Biochemist: Which surface of the target does this nanobody cover? The target is an mRNA interferase from Helicobacter sp. 13S00477-4.

Target sequence: MGMKRFEIWYINLDPTQGKEIKKTRPCVIVSPNELNALHTRIIIPMTTKGFDLPTRLKIHFNKKESLLLCDQIRSVDKNRLISKIGELSKQECISLCEILSTMFEY

Starting nanobody: QVQLVETGGGSVQAGDSLTLSCAASERSDNMRVLGWYRQVPGKEREPVAALNLLDGSTNYADSVEGRFTISRDNAKNTMYLRMSSLKPEDTAVYYCAAVVRVTDDDFLLYWGQGTQVTVSS

This is the structural model for those sequences.
């Protein structure tokens, strides 16, 4: 099924708890392709709503401004991935990795 | 609210073909993906095929690629899964599914009730 890093997929996030982002929505795969033998993928959900935070990247997707919620990064079973719907541009990939590096910097 | 109704399941021999149908209760600009999943008792439901309604692209599980074809008839709002060269390993309950946008930001995944496919050696 492909499921490569930086592809955008509809992913079923339910069930969830509390303030976790829920339902089915576009998400970006961020786990390295070298780990694709695993049954899981690390993903970042996308939303058109929410606060602009340093852990969030503005992108354009389907002619709308969206936020990648790096603060809600999570691991999901690959069976939750429904359909590929796009991929990040090279510039968006670079910006995303800069945010992730900053988030985990000591 | 989307209702999905599956038909076409049954028992066949290995090497046979079978076509599943899924009728959706509404034609909607908000539908984004139509798909098929399957489940063997004691295991998780797994994806089989998906059709992206925005660009027409398809995705297949590695185990069925080249043997199964997903398609739709826009006029009848009906999706199909043509299954050829069936194997005993394809025995499962098959579910159709739809991803439907309910707000700008939220999508729901709707399921049919499932139809049994049994493939004998």
């Amino acid at each position: 099924m492909g499921m490569k890093r930086f592809e955008i997929w509809y992913i079923n996030l339910d069930p969830t708890q509390g303030k976790e982002i829920k339902k089915t929505r576009p998400c970006v795969i961020v786990s390295p392709n070298e780990l694709n033998a695993l049954h899981t993928r690390i993903i970042i959900p996308m939303t058109t709503k929410g606060f602009d935070l340093p852990t969030r990247l503005k992108i354009h997707f389907n002619k709308k401004e969206s936020l990648l919620l790096c603060d809600q990064i999570r691991s999901v079973d690959k069976n939750r991935l429904i359909s590929k719907i796009g991929e990040l541009s090279k510039q968006e990939c670079i910006s995303l990795c800069e945010i992730l590096s900053t988030m985990f910097e000591y | 609210q989307v209702q999905l109704v599956e038909t076409g399941g049954g028992s066949v021999q290995a090497g046979d073909s079978l076509t599943l149908s899924c009728a959706a209760s509404e034609r909607s600009d908000n539908m984004r993906v139509l798909g098929w999943y399957r489940q063997v008792p004691g295991k998780e439901r797994e994806p089989v095929a998906a059709l992206n309604l925005l660009d027409g692209s398809t995705n297949y599980a590695d185990s069925v690629e080249g043997r199964f074809t997903i398609s739709r008839d826009n006029a009848k709002n009906t999706m199909y899964l043509r299954m050829s060269s069936l194997k005993p390993e394809d025995t499962a309950v098959y579910y159709c599914a739809a991803v439907v946008r309910v707000t700008d930001d939220d999508f729901l995944l709707y399921w049919g009730q499932g139809t049994q496919v049994t493939v004998s050696s």

Structural biologist: It covers strands bearing target Y10, T24 and I82, bordered by the basic K23, R25 and K64. Numbering is sequential along each chain, with no antibody scheme. Nothing here is measured; structures and binding effects alike are computed.

Biochemist: The first step changes R to Y at position 32 and V to H at position 33. Would that bind less well than the template, our best design so far?

Structural biologist: Yes, it's predicted to bind less well. In the template both CDR1 residues rest against target Y10, and V33 also meets target S83. The variant has no reliable placement. Two rings may crowd the site, but neither can be blamed individually.

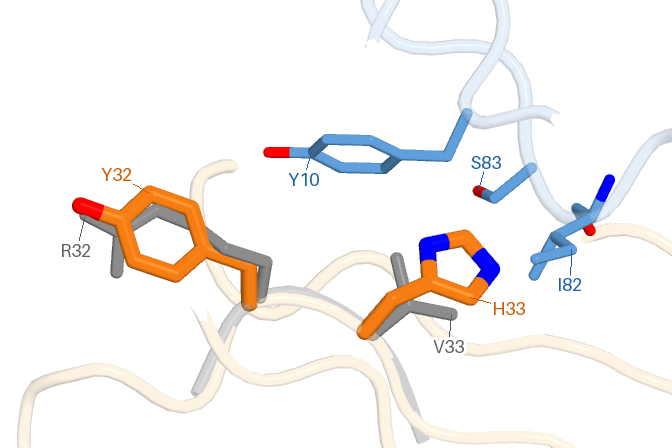
R to Y at position 32 and V to H at position 33 are overlaid on the template's pose, with old side chains gray, new ones orange, and target Y10, I82 and S83 blue. Dashes in these pictures mark polar contacts in a single prediction; the text counts only contacts that most of the models share.

Biochemist: I'm worried F to I at position 107 might wreck binding. Should I be?

Structural biologist: No, predicted binding holds about level. Isoleucine keeps this CDR3 position's packing against target Y10, T24 and P26, and its backbone hydrogen bond with T24. The ring seems dispensable, though the template stays unchanged.

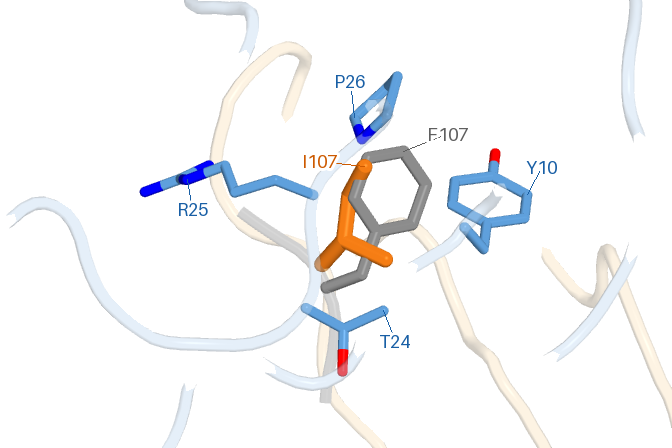
F to I at position 107 is shown with target Y10, T24, R25 and P26.

Biochemist: What's the verdict on R to M at position 32?

Structural biologist: Neutral in the prediction, so arginine stays. Both side chains lie against target Y10, suggesting that arginine's long hydrocarbon stem matters more than its charge.

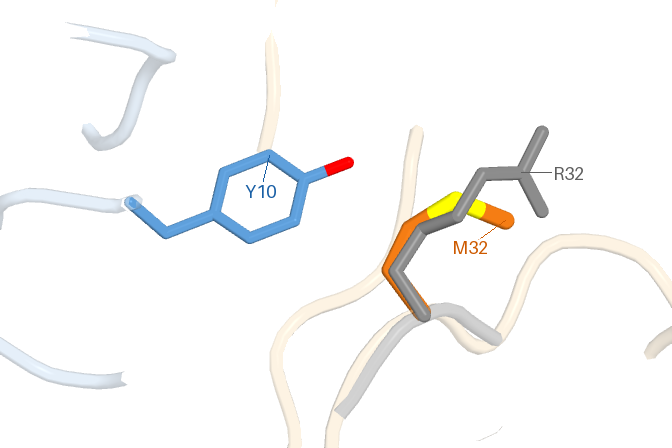
R to M at position 32 is shown beside target Y10.

Biochemist: Is N to D at position 30 a gain, a loss or neutral?

Structural biologist: Neutral, as modelled, and it isn't kept. Neither CDR1 residue holds a lasting contact with the target, so the new charge apparently lacks a partner.

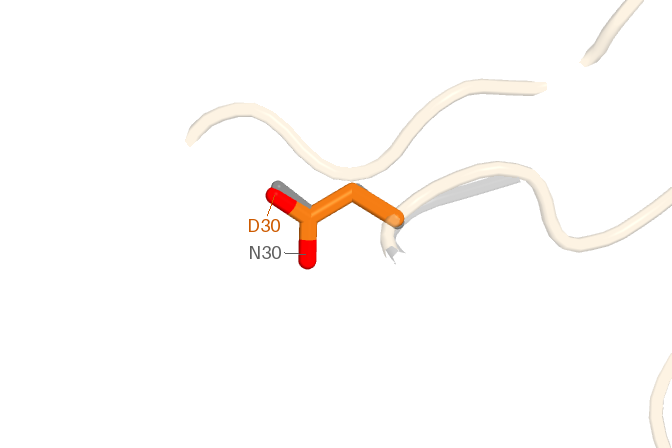
N to D at position 30 has no target residue near enough to draw.

Biochemist: For tighter binding, is N to T at position 52 with F to P at position 107 worth synthesizing?

Structural biologist: No, it's expected to bind far worse. Binder N52, in CDR2, only grazes target S83, K84 and I85, while F107 pairs its backbone with target T24. Proline constrains the backbone and lacks an amide hydrogen, so it could disrupt that pairing. But the variant's pose is uncertain, and either substitution could contribute.

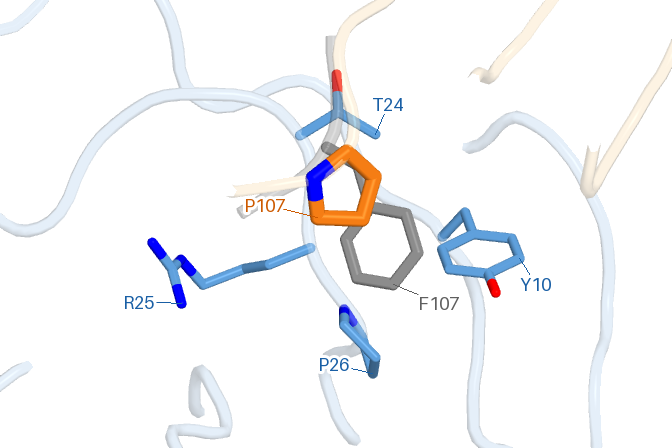
F to P at position 107 is overlaid on the template's pose near target Y10, T24, R25 and P26.

Biochemist: Any binding benefit from V to L at position 99?

Structural biologist: Yes, a predicted benefit, and this becomes the template. This CDR3 residue still touches target Y10, T24 and I82, and leucine's extra carbon may fill the space better. Elsewhere, binder D105 gains packing against target T48 but loses its salt bridge to R25, binder L109 leaves target N12, and binder E44 no longer sits near the like-charged target D77.

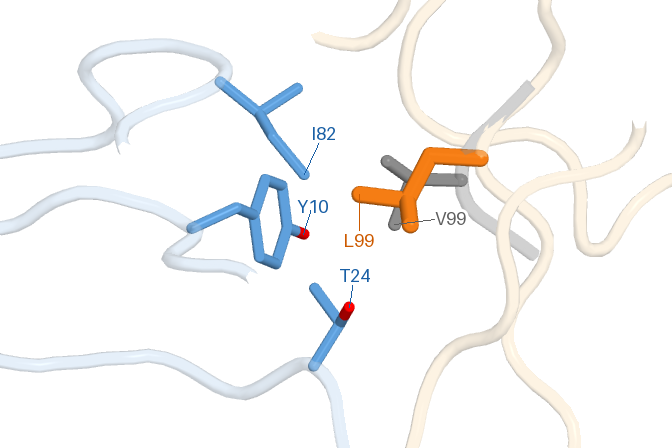
V to L at position 99 is shown among target Y10, T24 and I82.

Biochemist: Would N to E at position 52 bind less well than this template?

Structural biologist: Yes, far less well by prediction. In the template, N52 now hydrogen-bonds to the backbone of target K84; with glutamate, no dependable pose emerges. Glutamate is longer and cannot donate a hydrogen bond, which may make it a poor replacement.

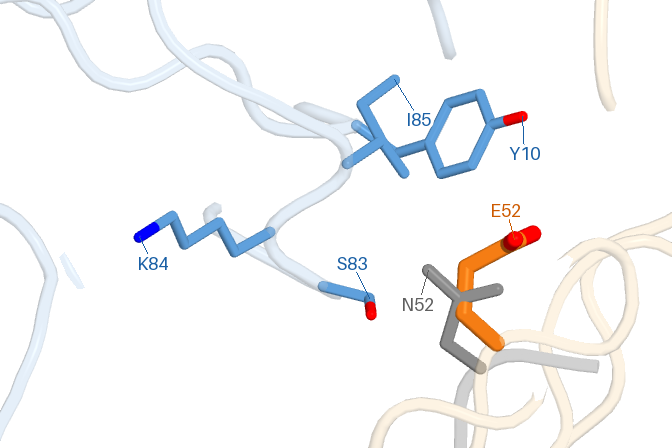
N to E at position 52 is shown with target Y10, S83, K84 and I85.

Biochemist: Should I worry about N to R at position 52 with F to L at position 107?

Structural biologist: Yes, binding is predicted to worsen. Arginine trades the bond to target K84 for packing against I85. Leucine keeps target Y10 and T24 but loses R25 and P26, and binder E44 again approaches target D77. Any of these could cost something.

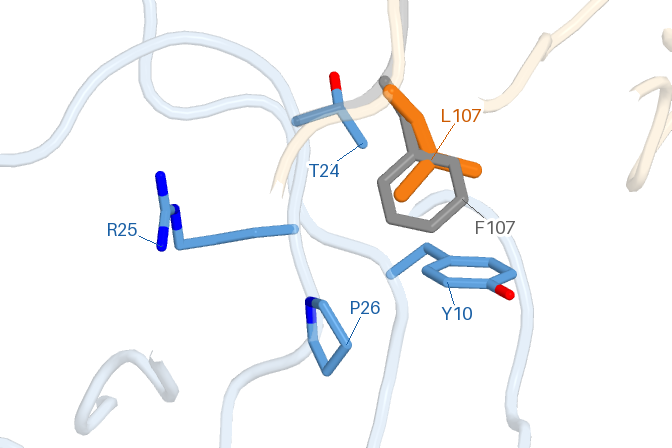
F to L at position 107 is shown with target Y10, T24, R25 and P26.

Biochemist: What's the verdict on N to T at position 52 with F to N at position 107?

Structural biologist: Unfavourable, with weaker computed binding. Threonine hydrogen-bonds to target S83 instead of K84. Asparagine adds a hydrogen bond to the backbone of target T24 but gives up R25 and P26. The new bonds apparently don't repay the losses.

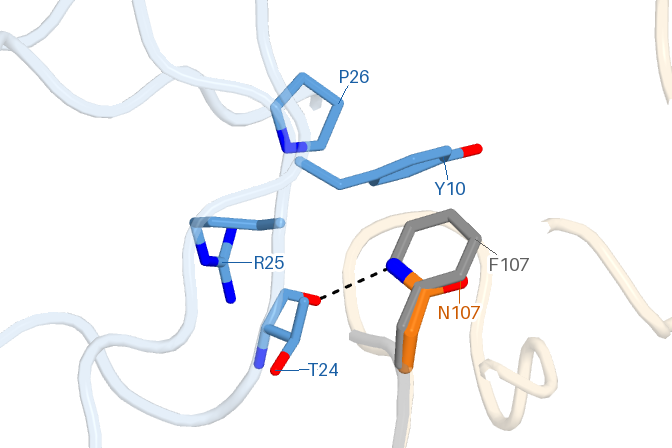
F to N at position 107 is shown with target Y10, T24, R25 and P26.

Biochemist: How would you label R to Q at position 32: gain, loss or neutral?

Structural biologist: A large predicted loss. Glutamine still lies against target Y10 and even adds a hydrogen bond to it, so the contacts don't explain this. Nor does lost charge alone, since methionine is tolerated.

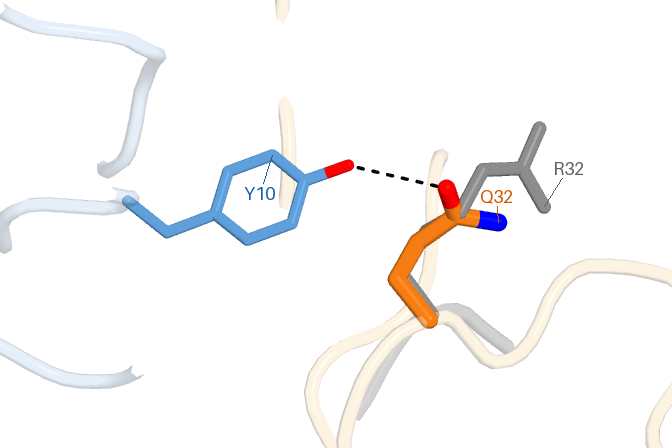
R to Q at position 32 is shown beside target Y10.

Biochemist: Is D to H at position 105 worth making for tighter binding?

Structural biologist: No, modelled binding is far worse. This CDR3 aspartate nestles against target T47 and T48, hydrogen-bonding to both and to the T48 backbone. The histidine variant can't be placed convincingly; its bulkier ring probably cannot reproduce that network.

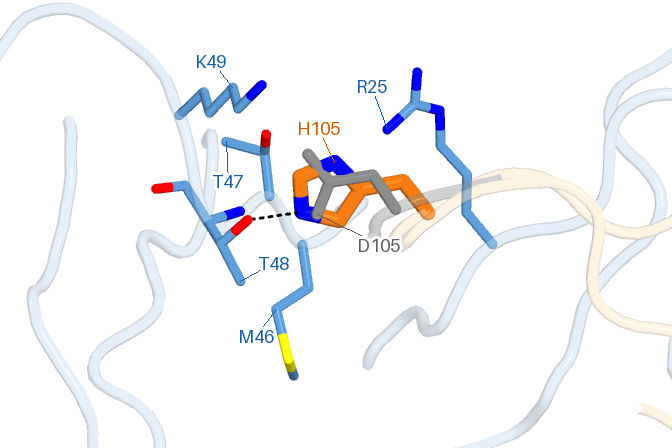
D to H at position 105 is shown with target R25, T47, T48 and K49.

Biochemist: Any benefit from V to T at position 33?

Structural biologist: None, it's predicted to be a serious liability. Valine sits against target Y10, I82 and S83, whereas the variant has no trustworthy pose. Threonine is nearly the same size, so the likely problem is a hydroxyl where a methyl packs.

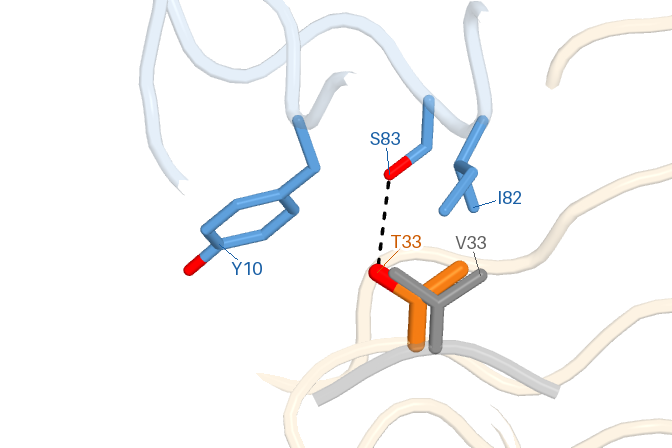
V to T at position 33 is shown among target Y10, I82 and S83.

Biochemist: Would L to D at position 108 bind less well than the template?

Structural biologist: No, it's predicted to bind better, and becomes the template. The CDR3 leucine has no stable target contact, while aspartate forms a salt bridge with target K23. That seems to add attraction without sacrificing packing.

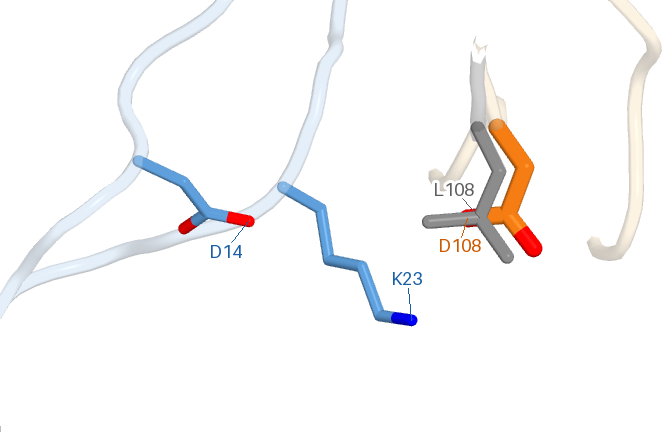
L to D at position 108 is shown with target D14 and K23.

Biochemist: I'm worried about L to R at position 54 with D to L at position 108. Should I be?

Structural biologist: No, computed binding is about the same, and the template stands. Position 108 exchanges its salt bridge with target K23 for packing against it. In CDR2, where L54 has no persistent contact, arginine hydrogen-bonds to target N62, perhaps offsetting that loss.

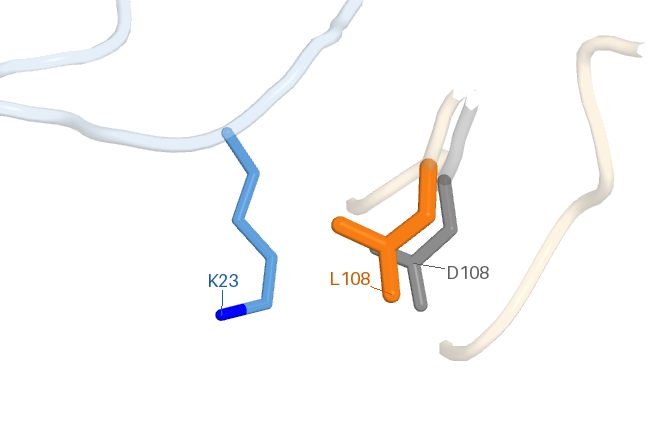
D to L at position 108 is shown beside target K23.

Biochemist: Your verdict on L to Q at position 54 with F to H at position 107?

Structural biologist: Favourable: predicted binding improves greatly, and both enter the template. Glutamine gives position 54 a hydrogen bond to target Y10. Histidine loses target P26 but keeps Y10 and T24, adding a hydrogen bond to the T24 backbone. Binder D105 also regains its salt bridge with target R25. A polar ring may usefully combine packing and bonding, but this step isolates neither substitution, and asparagine makes the same added bond in a losing pair.

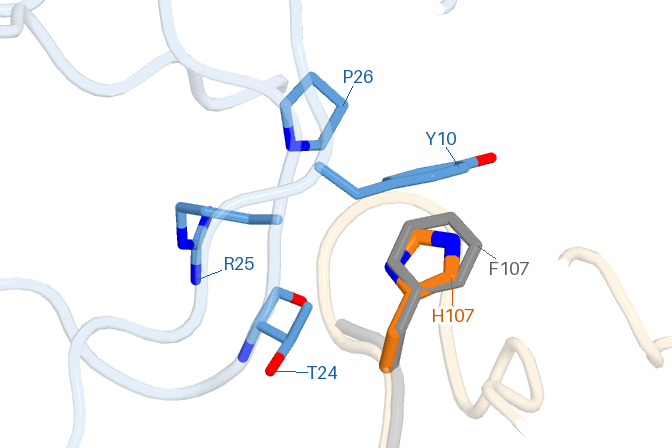
F to H at position 107 is shown with target Y10, T24, R25 and P26.

Biochemist: Gain, loss or neutral for R to F at position 32 with D to Y at position 104?

Structural biologist: A large loss, as modelled. Phenylalanine still meets target Y10. In CDR3, tyrosine touches target T48 and K64 but forfeits aspartate's salt bridge to K64. Binder D105 loses its bridge to target R25, and binder L99 leaves target I82. Lost charge pairing is a plausible cause, though position 32 may share responsibility.

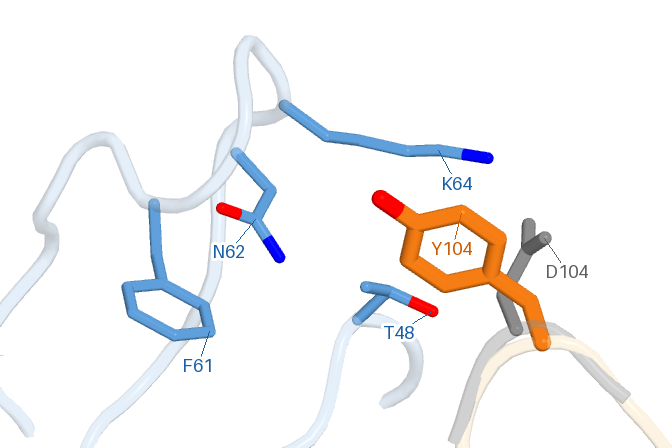
D to Y at position 104 is shown with target T48, F61, N62 and K64.

Biochemist: Is D to S at position 108 worth synthesizing for tighter binding?

Structural biologist: No, it's expected to bind worse. The salt bridge with target K23 disappears and serine finds no lasting replacement, suggesting that polarity without charge isn't enough.

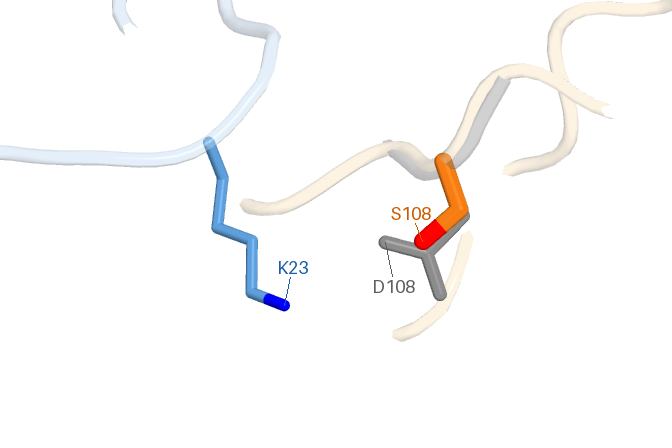
D to S at position 108 is shown beside target K23.

Biochemist: Any benefit from H to L at position 107 with D to L at position 108?

Structural biologist: None, the pair is a predicted liability. L107 retains the packing and backbone pairing but lacks histidine's extra bond to target T24. L108 touches target K23 without a salt bridge. Binder D105 also loses its bridge to target R25, and binder D104 its packing against target K64. Nonpolar contact apparently can't replace these interactions.

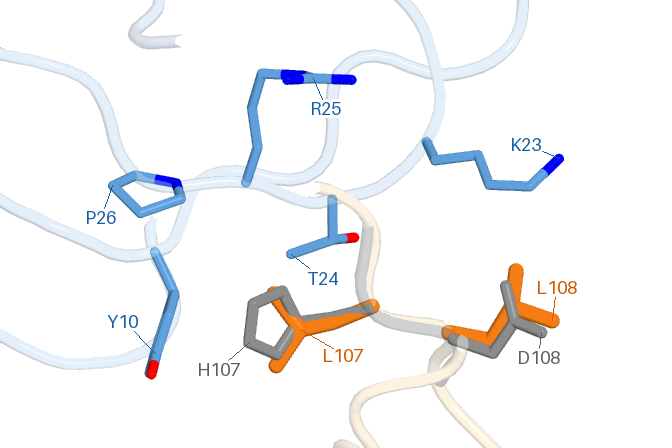
H to L at position 107 and D to L at position 108 are shown with target Y10, K23, T24, R25 and P26.

Biochemist: Which design comes out best overall?

Structural biologist: The one carrying L to Q at position 54, V to L at position 99, F to H at position 107 and L to D at position 108. It's predicted to bind far better than the start, with a confidently modelled interface.

Final nanobody: QVQLVETGGGSVQAGDSLTLSCAASERSDNMRVLGWYRQVPGKEREPVAALNLQDGSTNYADSVEGRFTISRDNAKNTMYLRMSSLKPEDTAVYYCAALVRVTDDDHDLYWGQGTQVTVSS

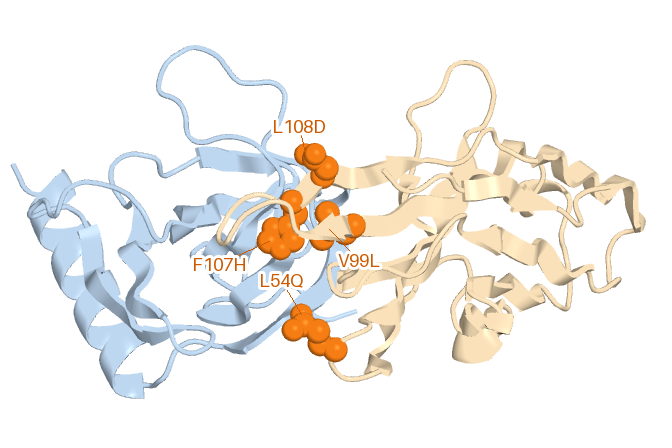
The final complex shows the target in pale blue and the binder in pale orange, with side chains that differ from the start as orange spheres.

Biochemist: So what does this target want from a binder?

Structural biologist: The predictions favour close packing around target Y10, T24 and I82: valine at binder position 33, leucine at 99, and a long arginine or methionine at 32. They favour hydrogen bonds around that patch, from binder N52 to the backbone of target K84, and from binder Q54 and H107, taken together, to target Y10 and T24.

They also favour an acidic CDR3 facing the basic border. Binder D104 pairs with target K64, D105 and D106 with target R25, and D108 with target K23, while D105 also holds target T47 and T48. An acid without a partner, as at binder position 30, brings no predicted gain.

In the binder, they argue against glutamine at 32, threonine at 33, glutamate at 52, histidine at 105 and serine at 108. Aromatics at 32, tyrosine at 104 and proline at 107 are suspect too, though each appears only alongside another substitution.